Side-chain replacements in a minibinder for ribosomal protein uL1

The target, from the bacterial large ribosomal subunit protein uL1: MRSKRYQKIKLNIDKKKDYSLEEAIKIIKENASAKFDETIELHIQLGINPRKTEQQVRGVVTLPHGIVKKRKIIAFVKEGKEKDAEKAGADLVGGRKLIQKIQEEGSCNFDIVVAHSDLMVDLAKIAKILGPKGLMPSPKAGTIGLDVPGIIKELRRGKITFKNDAGANLHQAVAKISWDLGKIKENIKEYLNIVKKAKPAGAKGVFIKKVFLCSTMGPALKITI

The starting binder, a helical design of 89 residues: GRVEGVRIKIPEEFLEGFSEEDLFDMAMMAAFLMVVMSEEEAREFLRYYMTQEEVDAAISAVKALMRKYGFTIEELFEAFLQEYKRRQQ

Predicted starting complex, target first:
Amino acid sequence: MRSKRYQKIKLNIDKKKDYSLEEAIKIIKENASAKFDETIELHIQLGINPRKTEQQVRGVVTLPHGIVKKRKIIAFVKEGKEKDAEKAGADLVGGRKLIQKIQEEGSCNFDIVVAHSDLMVDLAKIAKILGPKGLMPSPKAGTIGLDVPGIIKELRRGKITFKNDAGANLHQAVAKISWDLGKIKENIKEYLNIVKKAKPAGAKGVFIKKVFLCSTMGPALKITI
Amino acid sequence: GRVEGVRIKIPEEFLEGFSEEDLFDMAMMAAFLMVVMSEEEAREFLRYYMTQEEVDAAISAVKALMRKYGFTIEELFEAFLQEYKRRQQ
Repeated sequence: MRSKRYQKIKLNIDKKKDYSLEEAIKIIKENASAKFDETIELHIQLGINPRKTEQQVRGVVTLPHGIVKKRKIIAFVKEGKEKDAEKAGADLVGGRKLIQKIQEEGSCNFDIVVAHSDLMVDLAKIAKILGPKGLMPSPKAGTIGLDVPGIIKELRRGKITFKNDAGANLHQAVAKISWDLGKIKENIKEYLNIVKKAKPAGAKGVFIKKVFLCSTMGPALKITI
Repeated sequence: GRVEGVRIKIPEEFLEGFSEEDLFDMAMMAAFLMVVMSEEEAREFLRYYMTQEEVDAAISAVKALMRKYGFTIEELFEAFLQEYKRRQQ
């Protein structure tokens, strides 16, 4: 049944047509047939050479209506600062004893690690646990600093990072289908606006070549930029 | 400590298309990993965060700074951390 519905929706979509953002969102909402709240994803094809260092596209954006999936945040703070980090929204907070506990357990099942700068040397004990998972706090990701509650608050407000892949593409979950049209539109517009500002000096030609919007179970719609 | 008062900055001749801020951040991460693992292991782990070109630049910057200041890797990471804190103020 789902396969037949997908094929029927795909046949009704004009692949040559560029849809306005509002049209695409409405089509996705009208044709949603899954029994769960599908995720709306944005896909951007960039006019860059992804092998050239000076043509990488990276940045930070805060989505005005938040992110799709709540991220589990673990925070490593100095003694006496635990409550501030908890109030800011961390799911687990601790210091050197928590680092030791993770070292002994051999695992860290969180989505984001945030750390006070003074605890980075102590995090060395679990670097081999965090590193392969991409969890090590870093200056570039903005997950290390002096103001840990501030970092957590920004993450909870919808701060995300982006970086082009090897195919010169960006991929981002931006909303749930159930969200109000205005909220979906505002998240997408802000993401696109910040990506446009991230154009590297070395990029030549059209910077944003193609933009697609899709849902988890639906086909992609090309968006007019 | 031993590195107190030292200001570090990535020299212009090592930037090769990167902003000083970007290469500083990448080199700081590389230095941290090199405190706790071999350079070969660090290169492997850095690929989770950056491109091969970025890894090469970061490791080169770390080595150049160690030579310039006569620092061990531990001293260089301490210097990076101090400079990072200063830049956030």

The site on uL1 centred on a helical stretch where Met120, Val121 and Ala124 offered a nonpolar surface, followed by turns and loops carrying Gly131, Pro132, Met136 and Pro139. The target's Arg58, Asp118, Lys128 and Lys140 added charges around it.

All structures and binding changes here were computed, and none was checked by experiment. Each variant was made from, and compared with, the best design so far, called the baseline.

Met50→Leu was flagged for a possible loss of predicted affinity. The binder's Met50 sat in a loop with no steady hold on the target, yet the leucine variant could not be placed reliably on uL1. The contacts did not explain the loss.

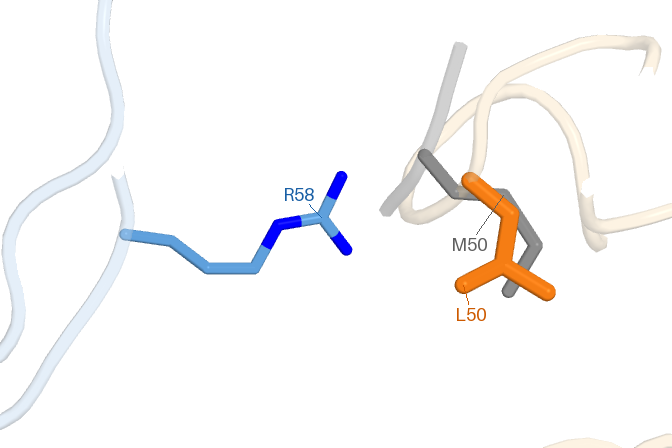
Met50→Leu near target Arg58, with the old side chain in gray, the new one in orange and target residues in blue. Only one of the repeated predictions is pictured each time, with dashes for its possible hydrogen bonds; the text counts only contacts that most of the models share.

The binder bearing Tyr49→Leu was predicted to underperform the baseline. From helix 2, the tyrosine had rested against target Gly134 and Met136 and hydrogen-bonded to the backbone of Leu135 and Met136. With leucine, the binding arrangement became uncertain. Its side chain cannot form hydrogen bonds, though its branched shape may also have fitted poorly.

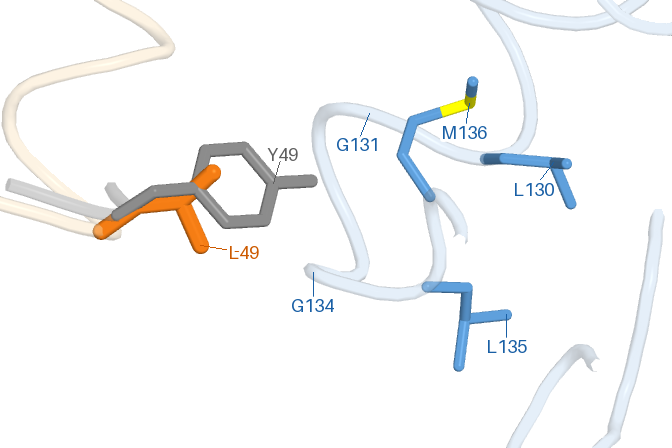
Tyr49→Leu with target Gly134, Leu135 and Met136.

With Glu41→Leu, the modelled association seemed to hold. A salt bridge from helix 2 to target Lys128 gave way to a glancing touch, suggesting that this charge pair contributed little. The baseline kept its glutamate.

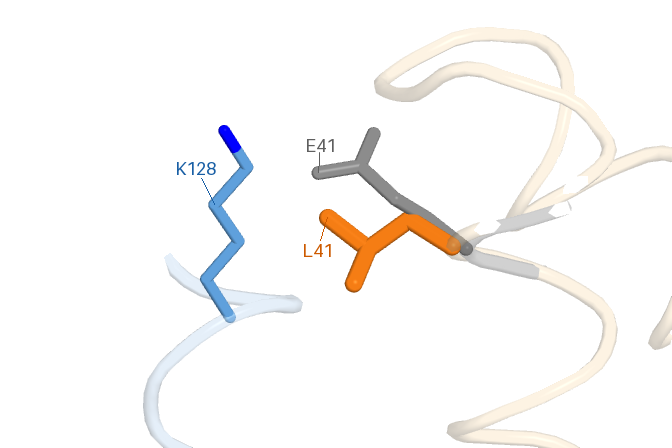
Glu41→Leu with target Lys128.

With Glu54→His, the binder was expected to bind less tightly. The glutamate in helix 3 had formed a salt bridge with target Arg58, and the variant had no dependable placement. Histidine is shorter and mostly neutral, so it was probably a poor partner for arginine.

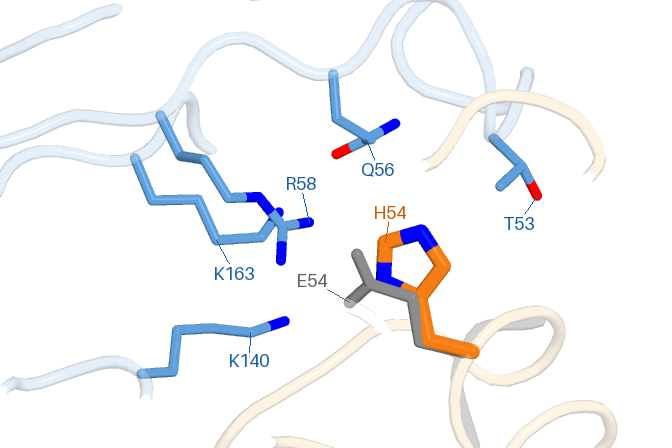
Glu54→His, laid onto the earlier design's pose, with target Thr53, Gln56 and Arg58.

Met29→Ala drew a flag for a possible drop in predicted affinity. The methionine had reached from helix 1 to target Met136, and without it the binder's position was unclear. Alanine may have been too short to fill that nonpolar space.

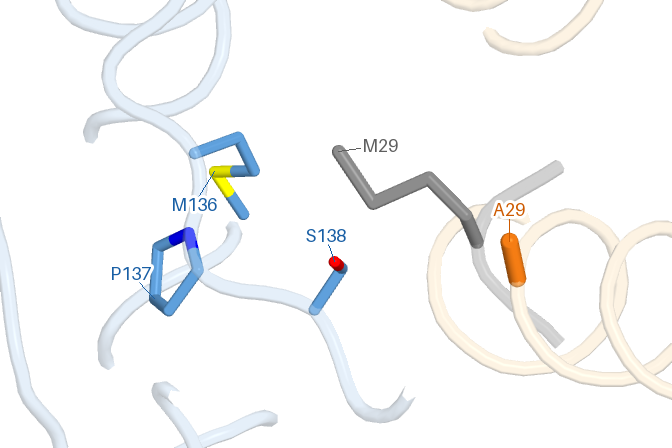
Met29→Ala with target Met136, Pro137 and Ser138.

The binder bearing Phe45→Ile far outperformed the starting design in the predictions and became the baseline. The helix 2 phenylalanine had touched target Lys128, Gly131 and Pro132, and isoleucine kept the glycine and proline contacts. Meanwhile, binder Leu33 reached target Met136, and binder Tyr49 settled against target Gly131 and hydrogen-bonded to its backbone. A smaller hydrophobic side chain may have let its neighbours approach more closely.

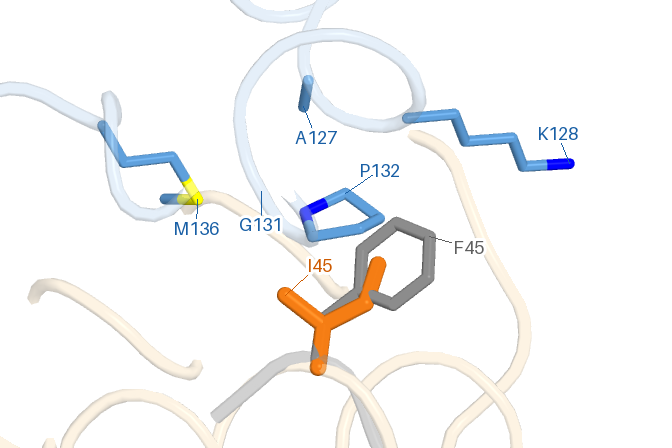
Phe45→Ile with target Lys128, Gly131, Pro132 and Met136.

With Tyr84→Phe, the modelled association seemed to improve, and the replacement was carried forward. Removing the hydroxyl cost this helix 4 residue its hydrogen bond to the backbone of target Ile144. The ring still met target Pro139 and Ile144, and it gained a contact with target Ser117 as binder Lys85 lost one. Perhaps the hydrogen bond had not repaid the cost of taking a polar group out of water.

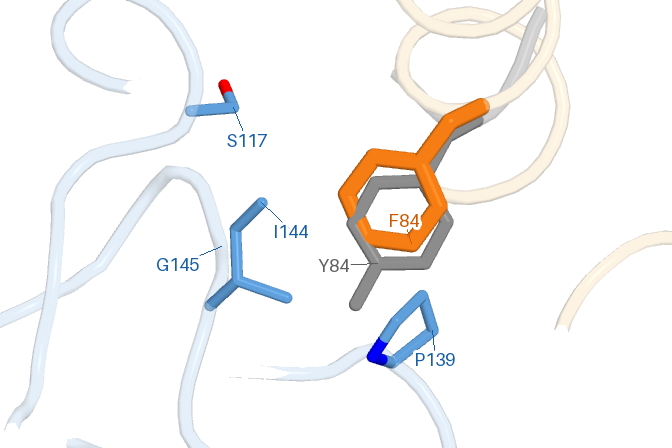
Tyr84→Phe with target Ser117, Pro139, Ile144 and Gly145.

With Met37→Leu, the binder was expected to bind about as tightly. Both nonpolar side chains leaned on target Lys128 from a binder loop. A new contact between binder Met29 and target Ser138 brought no clear benefit, and the baseline stood.

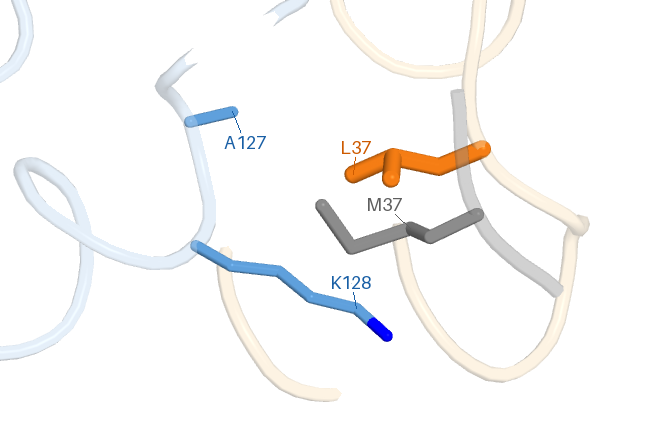
Met37→Leu with target Ala127 and Lys128.

Thr51→Ser was flagged as possibly neutral for predicted affinity and was not kept. The loop threonine had hydrogen-bonded to target Thr53 and touched Gln56, whereas serine made no lasting contact. Gains elsewhere, including binder Asp25 against target Lys140, may have compensated, or the threonine's contacts may have mattered little.

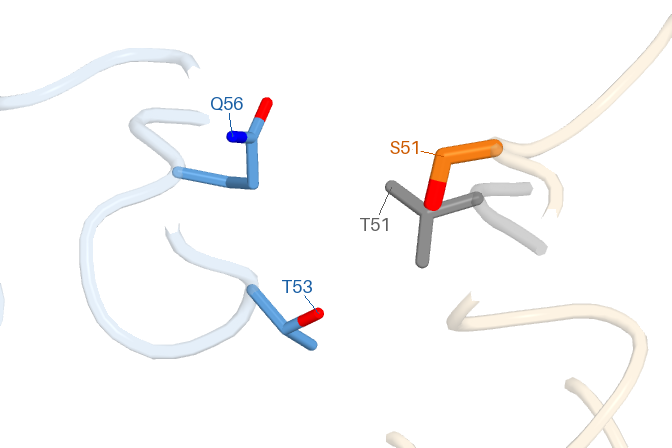
Thr51→Ser with target Thr53 and Gln56.

The binder bearing Leu81→Ala fell short of the baseline in the predictions. Leucine in helix 4 had lain against target Ser117, while alanine only grazed target Met120. Binder Met29 also lost touch with target Met136, so leucine's bulk may have supported packing beyond its own position.

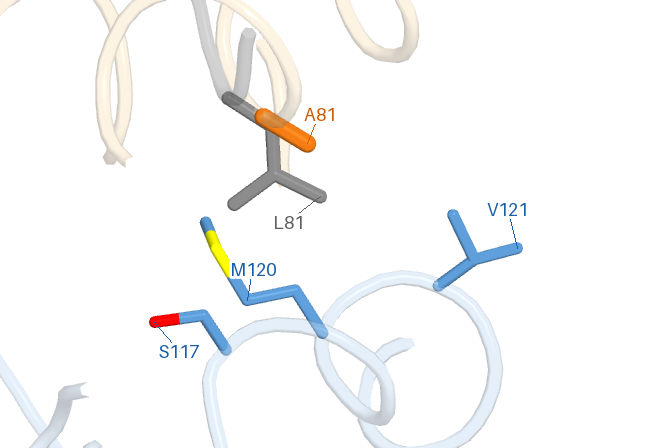
Leu81→Ala with target Ser117, Met120 and Val121.

With Phe32→Ala, the computed association appeared to improve, making this variant the baseline. The helix 1 ring had contacted target Met120, Leu123, Ala124, Ala127 and Met136, of which alanine retained only Met120. However, binder Asp25, Met28 and Leu33 gained contacts with target Lys140, Met120 and Ala124, respectively. The ring may have been propping the rest of its helix away from the surface.

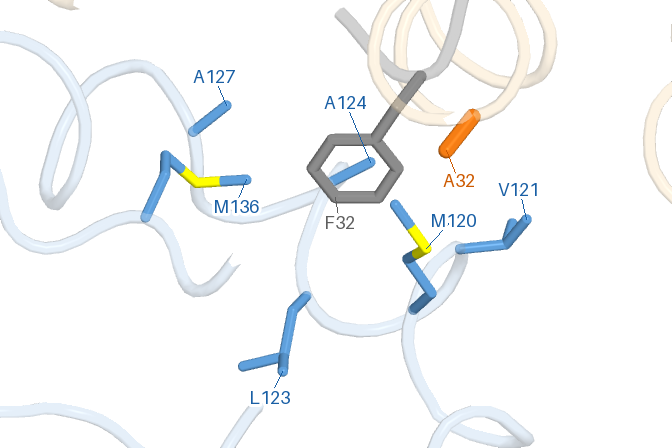
Phe32→Ala with target Met120, Leu123, Ala124, Ala127 and Met136.

With Tyr49→Ala, binding was expected to stay about as tight, and tyrosine remained in the baseline. Alanine gave up all steady contact, including hydrogen bonds to the backbone of target Leu130, Gly131, Leu135 and Met136. Those bonds therefore looked dispensable in this design. The earlier loss with leucine might have reflected its shape or a less forgiving baseline, but the contacts could not settle which.

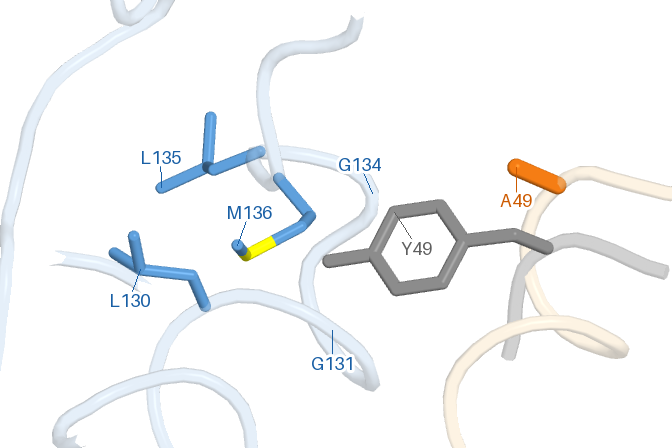
Tyr49→Ala with target Leu130, Gly131, Gly134, Leu135 and Met136.

Ala32→Val registered as a possible tie in predicted affinity, so alanine stayed. Valine touched target Val121 and Ala124 as well as Met120, while binder Val35 lost its contact with target Val121. This part of helix 1 apparently accommodated either small side chain better than an aromatic ring.

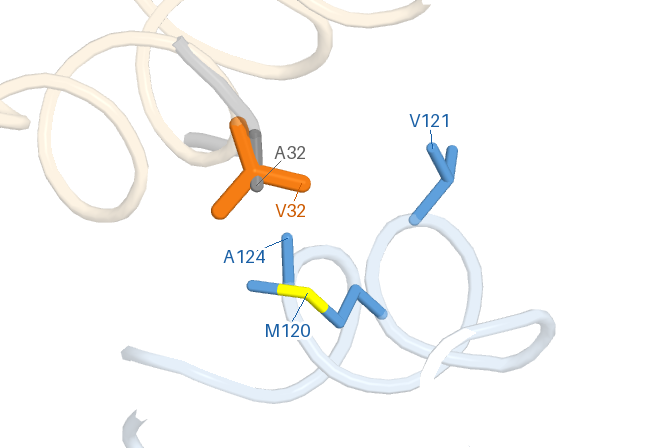
Ala32→Val with target Met120, Val121 and Ala124.

The binder bearing Glu53→Gln was predicted to perform like the baseline and was not adopted. Glutamine preserved the hydrogen bond from helix 3 to target Thr53 and added some packing there. A neutral amide seemed to serve as well as a negative charge.

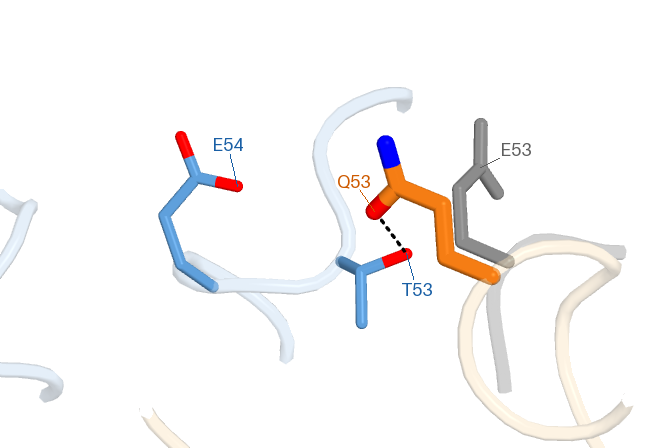
The binder's Glu53→Gln with target Thr53 and Glu54.

With Val36→Leu, the modelled association seemed to deteriorate. Valine in helix 1 had fitted against target Ala124 and Lys125, and leucine reached Val121 as well. Despite that added contact, the longer side chain may have crowded the place where the binder and target helices met.

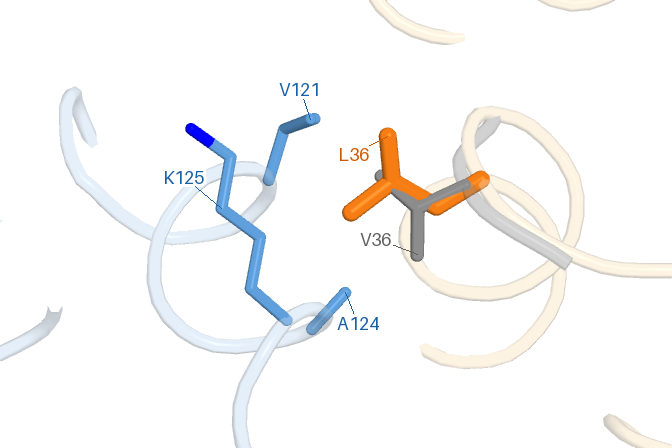
Val36→Leu with target Val121, Ala124 and Lys125.

With Lys85→Arg, the binder was expected to hold on about as tightly, and lysine was retained. Both residues formed a salt bridge from helix 4 to target Asp118 and lay along target Leu146. Either long, positively charged side chain appeared to suit the spot.

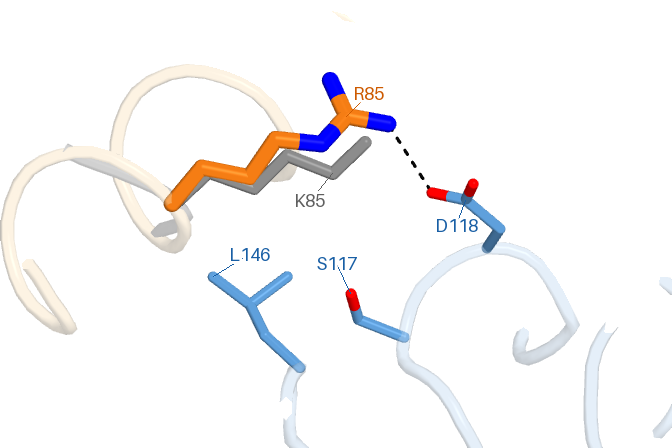
Lys85→Arg with target Ser117, Asp118 and Leu146.

Phe77→Asp was flagged as possibly making no difference to predicted affinity, leaving the baseline unchanged. The helix 4 ring had covered target Met120 and Val121, whereas aspartate only brushed Val121. Placing a charge beside a nonpolar patch is often costly. New contacts, such as binder Met29 with target Met120, may have offset the change.

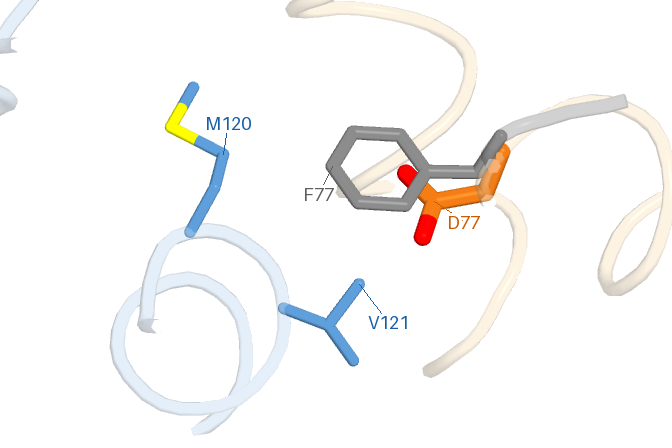
Phe77→Asp with target Met120 and Val121.

The best design overall carried Phe45→Ile + Tyr84→Phe + Phe32→Ala. It ranked far above the start in the predictions, and its interface was modelled with confidence.

Its sequence: GRVEGVRIKIPEEFLEGFSEEDLFDMAMMAAALMVVMSEEEAREILRYYMTQEEVDAAISAVKALMRKYGFTIEELFEAFLQEFKRRQQ

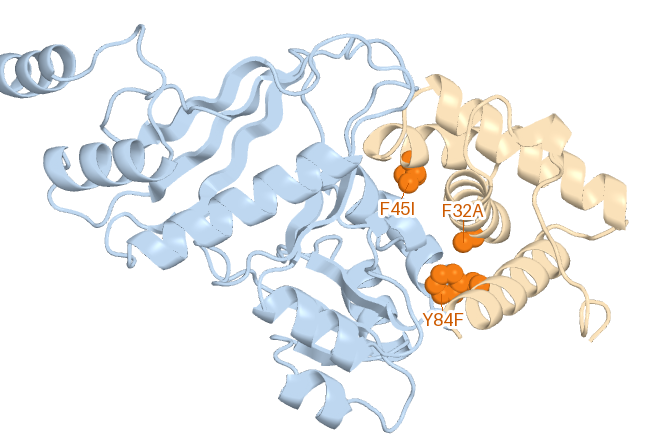
The whole final complex, with the target in pale blue, the binder in pale orange and side chains that differ from the start as orange spheres.

Against this target, the predictions favored compact nonpolar side chains facing the stretch from Met120 to Pro132: alanine or valine at binder position 32, valine at 36 and isoleucine at 45. Smaller was not better everywhere, since binder Met29 and Leu81 were both preferred to alanine. At position 84, phenylalanine suited target Pro139 and Ile144 better than tyrosine did.

Among polar contacts, the predictions supported keeping binder Glu54 opposite target Arg58, and accepted lysine or arginine at 85 opposite target Asp118. Binder positions 37, 41, 51, 53 and 77 tolerated the replacements tried. The choices to avoid were leucine at 36, 49 or 50, histidine at 54, alanine at 29 or 81, and phenylalanine at 32 or 45, where a bulky ring seemed to keep its neighbours from reaching the target.